A tryptophan, flanked in sequence by a lysine and an arginine, sits in a loop of our target, a YdhG-like domain-containing protein. Its broad aromatic ring is part of a site rich in positive charge, which we approach with an 87-residue minibinder. All the structures and binding effects here are computed rather than measured, so they may be mistaken.

The target: MPRGSRPAASTVSAMSDATTHPSDWRSELLDQLRALIVEALPEVVEEVKWRKPSNPAGVAAWSLNGLICTGETYKDKVKLTFAKGASLDDPAGLFNGSLDAKTRRAIDLHNGDTIDPDAFRNLVRAAAELN

The starting binder: MRLEVKVIVSLKMPNARAIARMIRRIISEKARKYGFDASFEFYFDRKAEKHYVKVIANGEVMVGENISEDEILIFLDRVADRSKESA

Backbone model:
Amino acid sequence: MPRGSRPAASTVSAMSDATTHPSDWRSELLDQLRALIVEALPEVVEEVKWRKPSNPAGVAAWSLNGLICTGETYKDKVKLTFAKGASLDDPAGLFNGSLDAKTRRAIDLHNGDTIDPDAFRNLVRAAAELN
Amino acid sequence: MRLEVKVIVSLKMPNARAIARMIRRIISEKARKYGFDASFEFYFDRKAEKHYVKVIANGEVMVGENISEDEILIFLDRVADRSKESA
């Protein structure tokens, strides 16, 4: 059996990062999380916050009668922060960041991480009920 | 870590000084909890045509008309996290 190999990849690293889009596993994961949020809360309002000239992409924020959560990408992770996460039951153990905060909690997801869609939708619904 | 905060408030805001004091209180309290040394500069924008508040902390920017305490706290988490990325 011949060994399978990638085509001799013309890896144009500058082109994949600089010319086309921020689209990568982080953007794809954030898009999946966005879809779950909208599914859980069809009336949710999404806006982009904290834009600046050097980073016009900003931070996604979801609100329904108050802030529910924010979402953004980091170098090696996607972070969601739930404004009132400390007041939520988290039976699936989704929160893994900001654990010492008085009110907020965060979910950090790294490359290859997945999230239980039912658990996440339930958490989002519960957050909206606190507003 | 050193937290350098600039707050700019539109003079169209009816309570510009009270808003600035509220922001300083919230950020100061949370900076102390995080162990940050915070310093503040305040500016009131006389030429503003709209209501707005802008907070700049270590190069990160927050702008809005109605900035809640929840939003400020999440923003400060972001400032701290971005500082760790540059270290």

That tryptophan is the target's W50. The binder meets the site mostly with its second helix, residues 70 to 85 making the contacts, helped by its fourth strand and first helix. Mutations always refer to the binder, and each mutant is built from and compared with the parent sequence, the best design so far.

Should the mutant with E60W, E71M, F75R and D77W be considered a predicted gain in binding? No, it is predicted to lose heavily, and no reliable complex forms in the model. The binder's E60, E71 and D77 had formed salt bridges with the target's K52, K49 and R104, while F75 lay against W50. Neutral side chains cannot supply those charge pairs, though the blame can't be divided among the mutations.

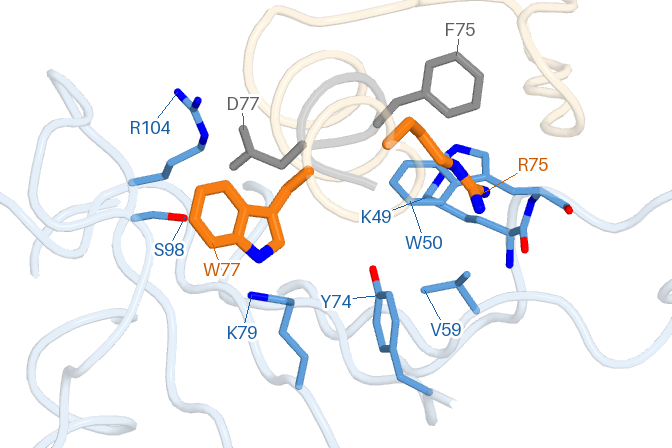
D77W and F75R, laid onto the parent's pose near the target's W50 and R104, with old side chains gray, new ones orange and target residues blue. These views use one predicted model apiece and draw its polar contacts as dashes; the text follows the consensus of the predictions, so the two can differ.

In the model, do L73I, F75K, R82F and E85D tighten or loosen the complex? They loosen it greatly, leaving its arrangement uncertain. Lysine replaces the ring that met the target's W50, and phenylalanine cannot repeat R82's salt bridge to the target's E72. Either could outweigh the milder substitutions.

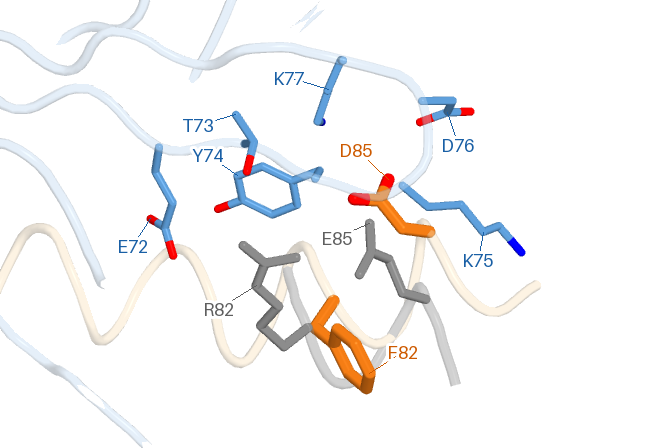
E85D and R82F with the target's E72, Y74 and K75.

Is the binder predicted to be worse than its parent after V61S, I67L and R78S? Yes, it is predicted to bind worse, with no dependable placement. In strand 4, V61 rested on the target's K52; in helix 2, R78 reached the target's W50, V59 and E72. Serine offers less surface at both places, but the cause isn't isolated.

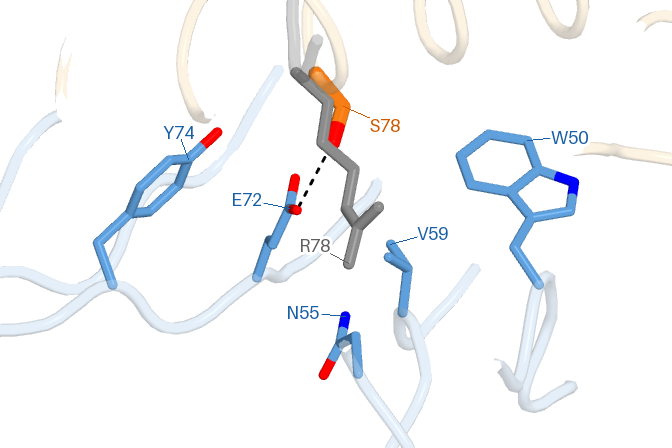
R78S with the target's W50, V59 and E72.

Would you expect D70E, L73S, R82K and E85K to help the binder engage the target? No, they should hinder it severely, and the model cannot settle on a complex. L73S removes nonpolar surface that met the target's R104. E85K puts a positive charge where glutamate had contacted the target's K75, a plausible source of repulsion.

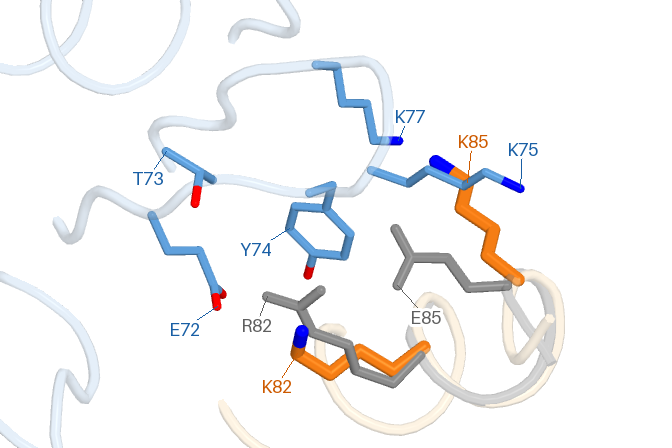
R82K and E85K, laid onto the parent's pose near the target's E72, Y74 and K75.

Do V61T, M62F, L73D and R82F favour or disfavour predicted binding? They strongly disfavour it, and the docking becomes unreliable. The binder's flexible M62, which touched the target's W50, becomes a rigid ring, and L73 turns from greasy to charged. R82F also removes a side chain that paired with the target's E72 and hydrogen-bonded to the backbone of its T73.

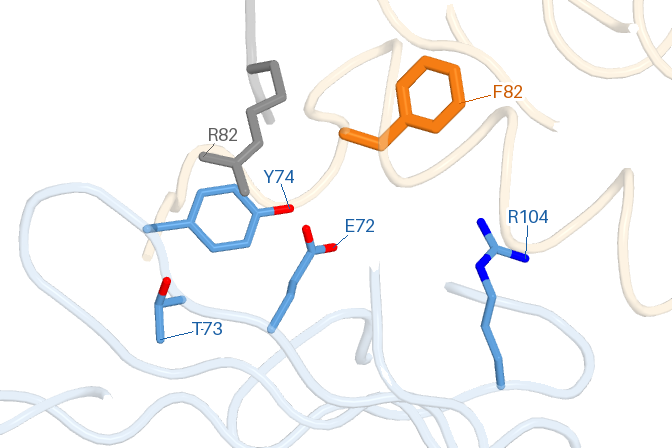
R82F, laid onto the parent's pose near the target's E72, T73 and Y74.

Is the mutant with Y34D, M62L, I74N and R82N predicted to be affinity-enhancing, affinity-reducing or neutral? Affinity-reducing, by a wide margin, with no trustworthy structure. The binder's I74 had nestled against the target's W50, T81 and A83, a patch that polar asparagine probably suits poorly. Y34's hydrogen bond to the target's R104 and R82's charge pairing are also at stake.

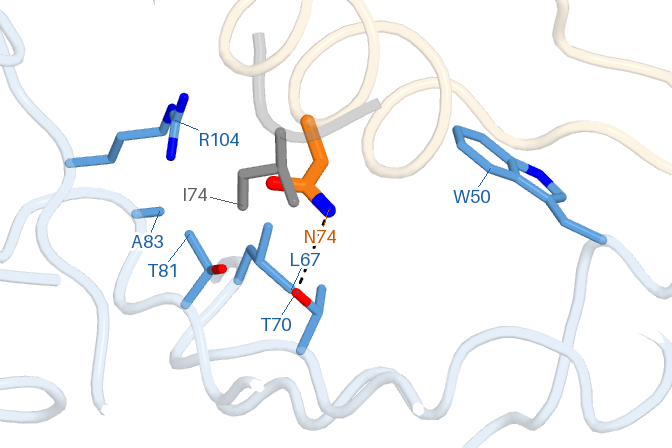
I74N with the target's W50, T81 and A83.

Do K33E, H51R, R78A and A80V amount to a predicted gain in binding? Yes, the mutant gains in the prediction and becomes the parent sequence. The contacts don't readily explain why. A78 gives up arginine's salt bridge and only grazes the target's E72 and Y74, and the binder's E71 and I74 lose some contacts too, although its D81 gains a salt bridge to the target's K77. None of E33, R51 or V80 holds a steady contact. K33E might help by removing a positive charge near the target's K102.

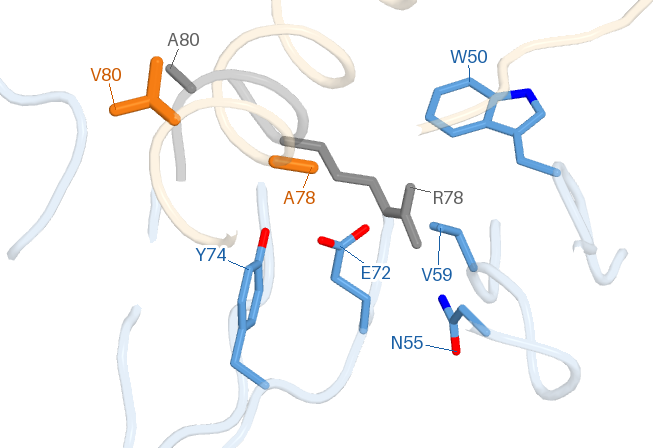
R78A and A80V with the target's W50, E72 and Y74.

Do S28N, F75Y and A78K tighten or loosen the modelled complex? They loosen it sharply, and no clear binding mode remains. F75Y adds a hydroxyl to the ring against the target's W50, while A78K puts a long, charged chain nearby. S28 had no steady contact, but any of these mutations could contribute.

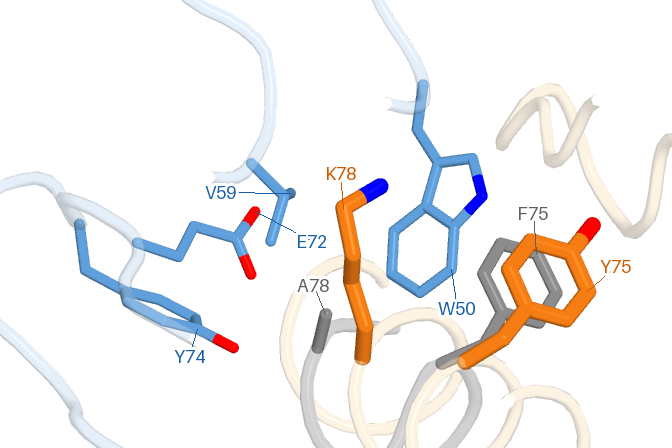
A78K and F75Y with the target's W50, V59 and E72.

Is the binder a worse predicted binder after I74T? Yes, far worse: this mutation alone leaves the model unsure where the binder sits. In the parent sequence, I74 presses against the target's T70 and T81, both in strands. Threonine keeps the branching but is shorter and more polar, which suggests that this spot needs nonpolar bulk.

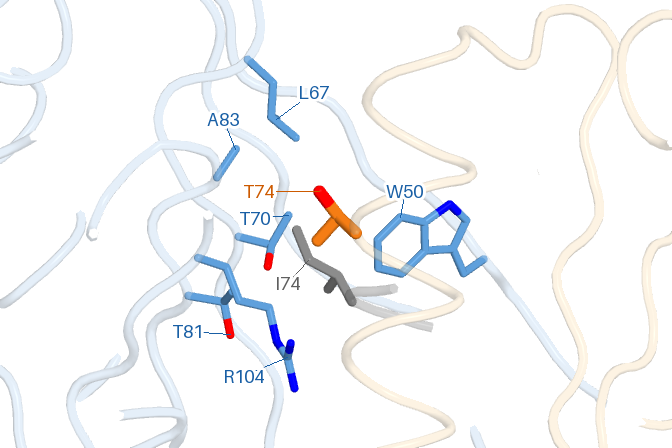
I74T with the target's W50, T70 and T81.

Would you expect V61S, E69D, D81E and R82F to improve engagement? No, they should set it back badly, and the predicted placement is doubtful. D81E keeps the charge that paired with the target's K77 and K79 but changes its reach. R82F removes a like charge near the target's K52, yet also sacrifices the salt bridge to its E72.

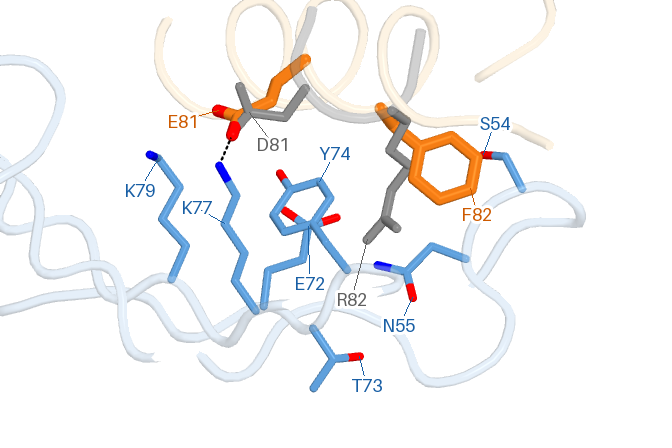
D81E and R82F with the target's E72, Y74, K77 and K79.

In the prediction, do Y34M, E71A and E85K favour or disfavour binding? They disfavour it heavily, yielding no convincing complex. Methionine lacks the hydroxyl for Y34's hydrogen bond to the target's R104, and alanine cannot pair with the target's K49. With E85K added, the binder also becomes more positive opposite an already basic site.

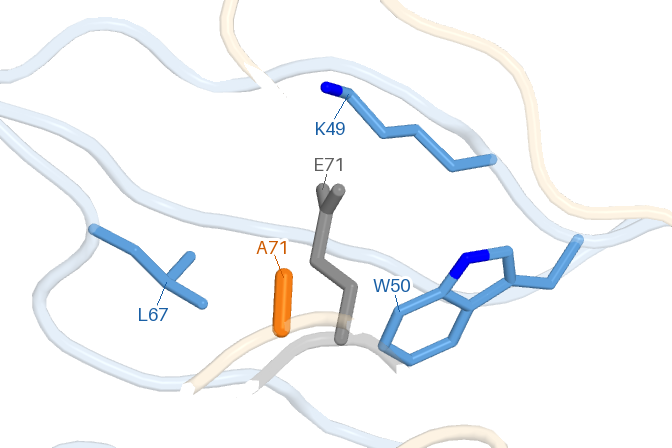
E71A with the target's K49, W50 and L67.

How does E60N classify in predicted affinity: enhancing, reducing or neutral? Reducing. On strand 4, asparagine still hydrogen-bonds to the target's K52, but the salt bridge is gone. The binder's D81 and R82 also lose salt bridges to the target's K77 and E72, while I74 picks up the target's A83. Polarity alone seems an inadequate substitute for charge here.

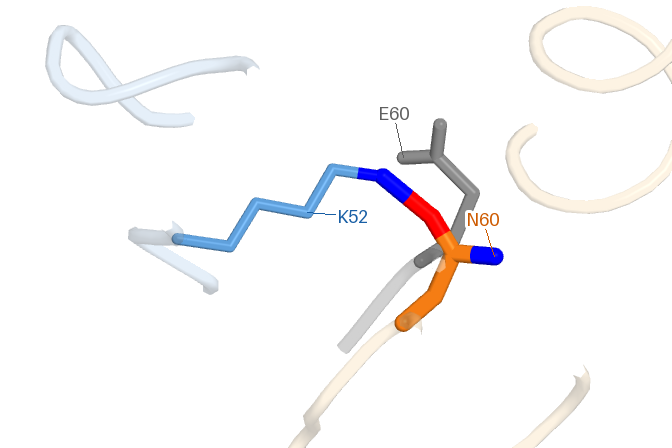
E60N with the target's K52.

Should K30F count as a predicted gain in binding? Yes, a large one, and this mutant becomes the parent sequence. K30, in helix 1, had held a positive charge close to the target's R104. Phenylalanine only brushes that arginine, so relief of repulsion is a likelier explanation than new packing. The binder's I74 also gains contact with the target's A83.

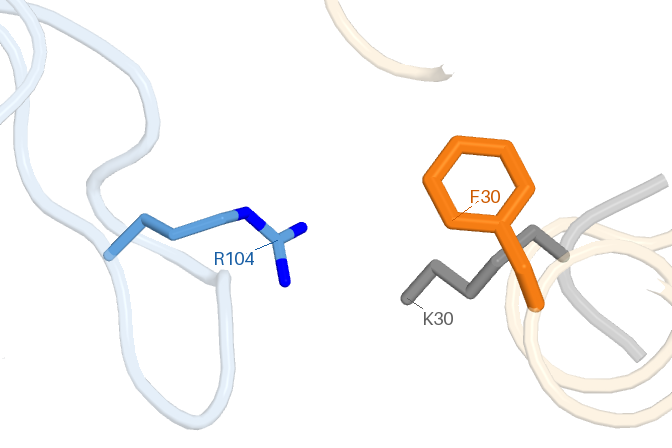
K30F with the target's R104.

In the model, do R24K, I67V and A78R tighten or loosen the complex? They tighten it, and all are carried forward. Positions 24 and 67 make no steady contact before or after. The restored R78 again lies across the target's W50 and V59 and pairs with its E72, and the binder's E71 regains a hydrogen bond to W50, although D77 and D81 each give up a contact. Arginine is a plausible contributor, but it isn't tested alone, and an earlier mutant improved while losing it.

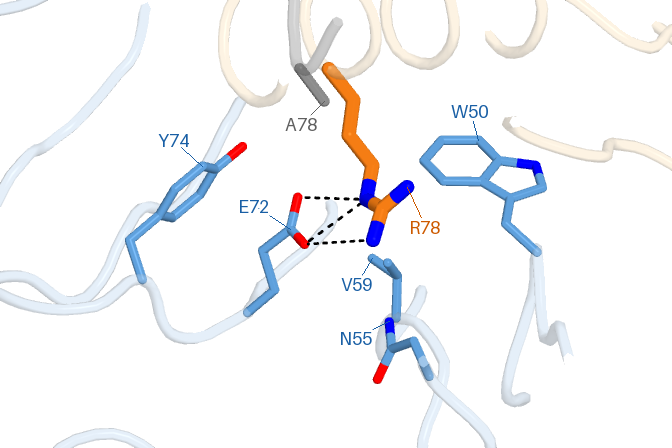
A78R with the target's W50, V59 and E72.

Is the binder predicted to fall behind its parent after L73F? Yes, its computed binding is worse. Both leucine and phenylalanine rest against the target's R104, so the contacts don't explain the drop. The larger, flatter ring may simply fit less comfortably.

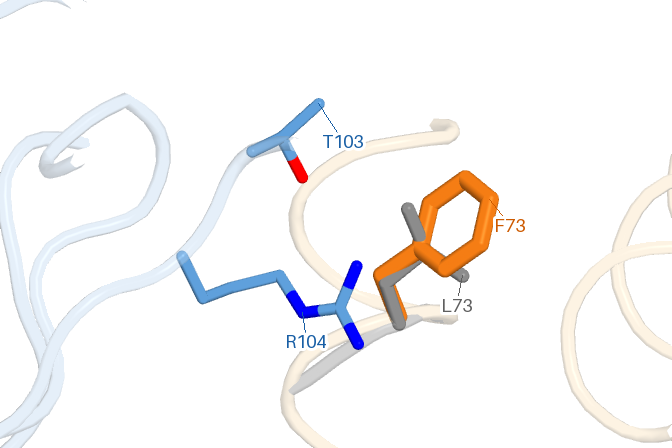
L73F with the target's T103 and R104.

Would you expect E71Y to help the binder engage the target? No, it should hinder engagement. Tyrosine still lies against the target's K49 and W50 and extends to its A61 and L67. But glutamate's salt bridge to K49 and hydrogen bond to W50 disappear, and the binder's I74 loses touch with W50. The extra surface apparently cannot repay those losses.

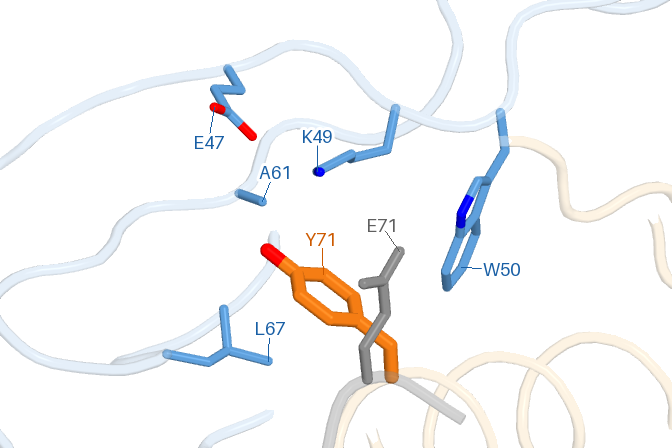
E71Y with the target's K49, W50, A61 and L67.

Do E71I, I74Q and F75D favour or disfavour modelled binding? They disfavour it severely, and the complex is no longer well defined. All three original side chains touched the target's W50. The mutant inverts their chemistry, putting grease where an acid paired with the target's K49 and polar groups where nonpolar ones met the tryptophan.

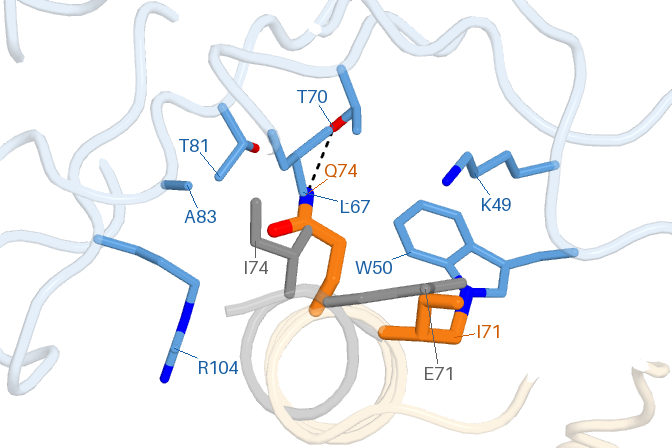
I74Q and E71I with the target's K49, W50, T70 and T81.

Is D77S predicted to enhance affinity, reduce it or leave it unchanged? To reduce it. Serine still touches the target's R104 but cannot form aspartate's salt bridge, and the binder's L73 loses its contact with that arginine. The negative charge probably helps hold R104 against the helix.

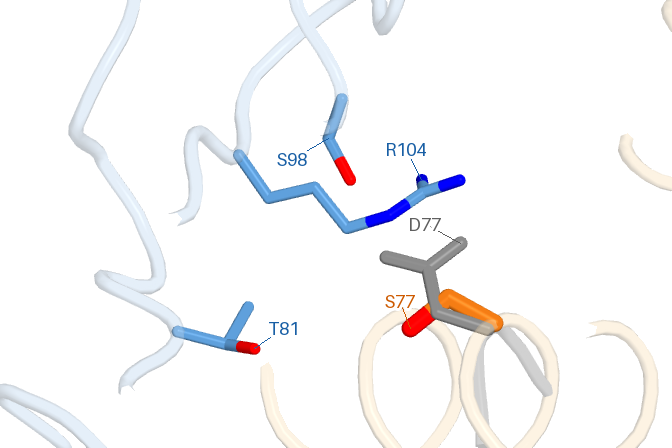
D77S with the target's T81, S98 and R104.

The best design overall carries R24K, K30F, K33E, H51R, I67V and A80V, with position 78 back at arginine. It is predicted to bind far better than the starting binder, with a confidently modelled interface.

Its sequence: MRLEVKVIVSLKMPNARAIARMIKRIISEFAREYGFDASFEFYFDRKAEKRYVKVIANGEVMVGENVSEDEILIFLDRVVDRSKESA

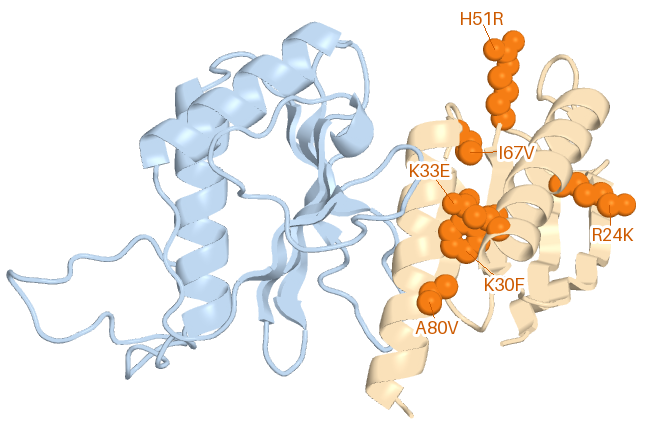
The final complex, with the target pale blue, the binder pale orange and side chains that differ from the start as orange spheres.

For this target, the predictions favour a nonpolar centre ringed by complementary charges. The binder's I74 lies against the target's W50, T70, T81 and A83, and should stay bulky and nonpolar. The binder's M62 and F75 also meet W50, though neither is tested alone. Against the target's R104, leucine at binder position 73 fares better than phenylalanine.

Around that centre, the predictions favour acids at binder positions 60, 71 and 77, facing the target's K52, K49 and R104; a neutral replacement at each does worse. With less direct evidence, they support keeping Y34 for its hydrogen bond to R104, R78 and R82 opposite the target's E72, and D81 and E85 alongside the target's Y74.

What the predictions discourage is trading a salt bridge for extra surface, making the centre polar, or leaving a positive charge beside the target's R104. Replacing such a lysine with phenylalanine at binder position 30 gives the clearest predicted gain, even though the new side chain hardly meets the target.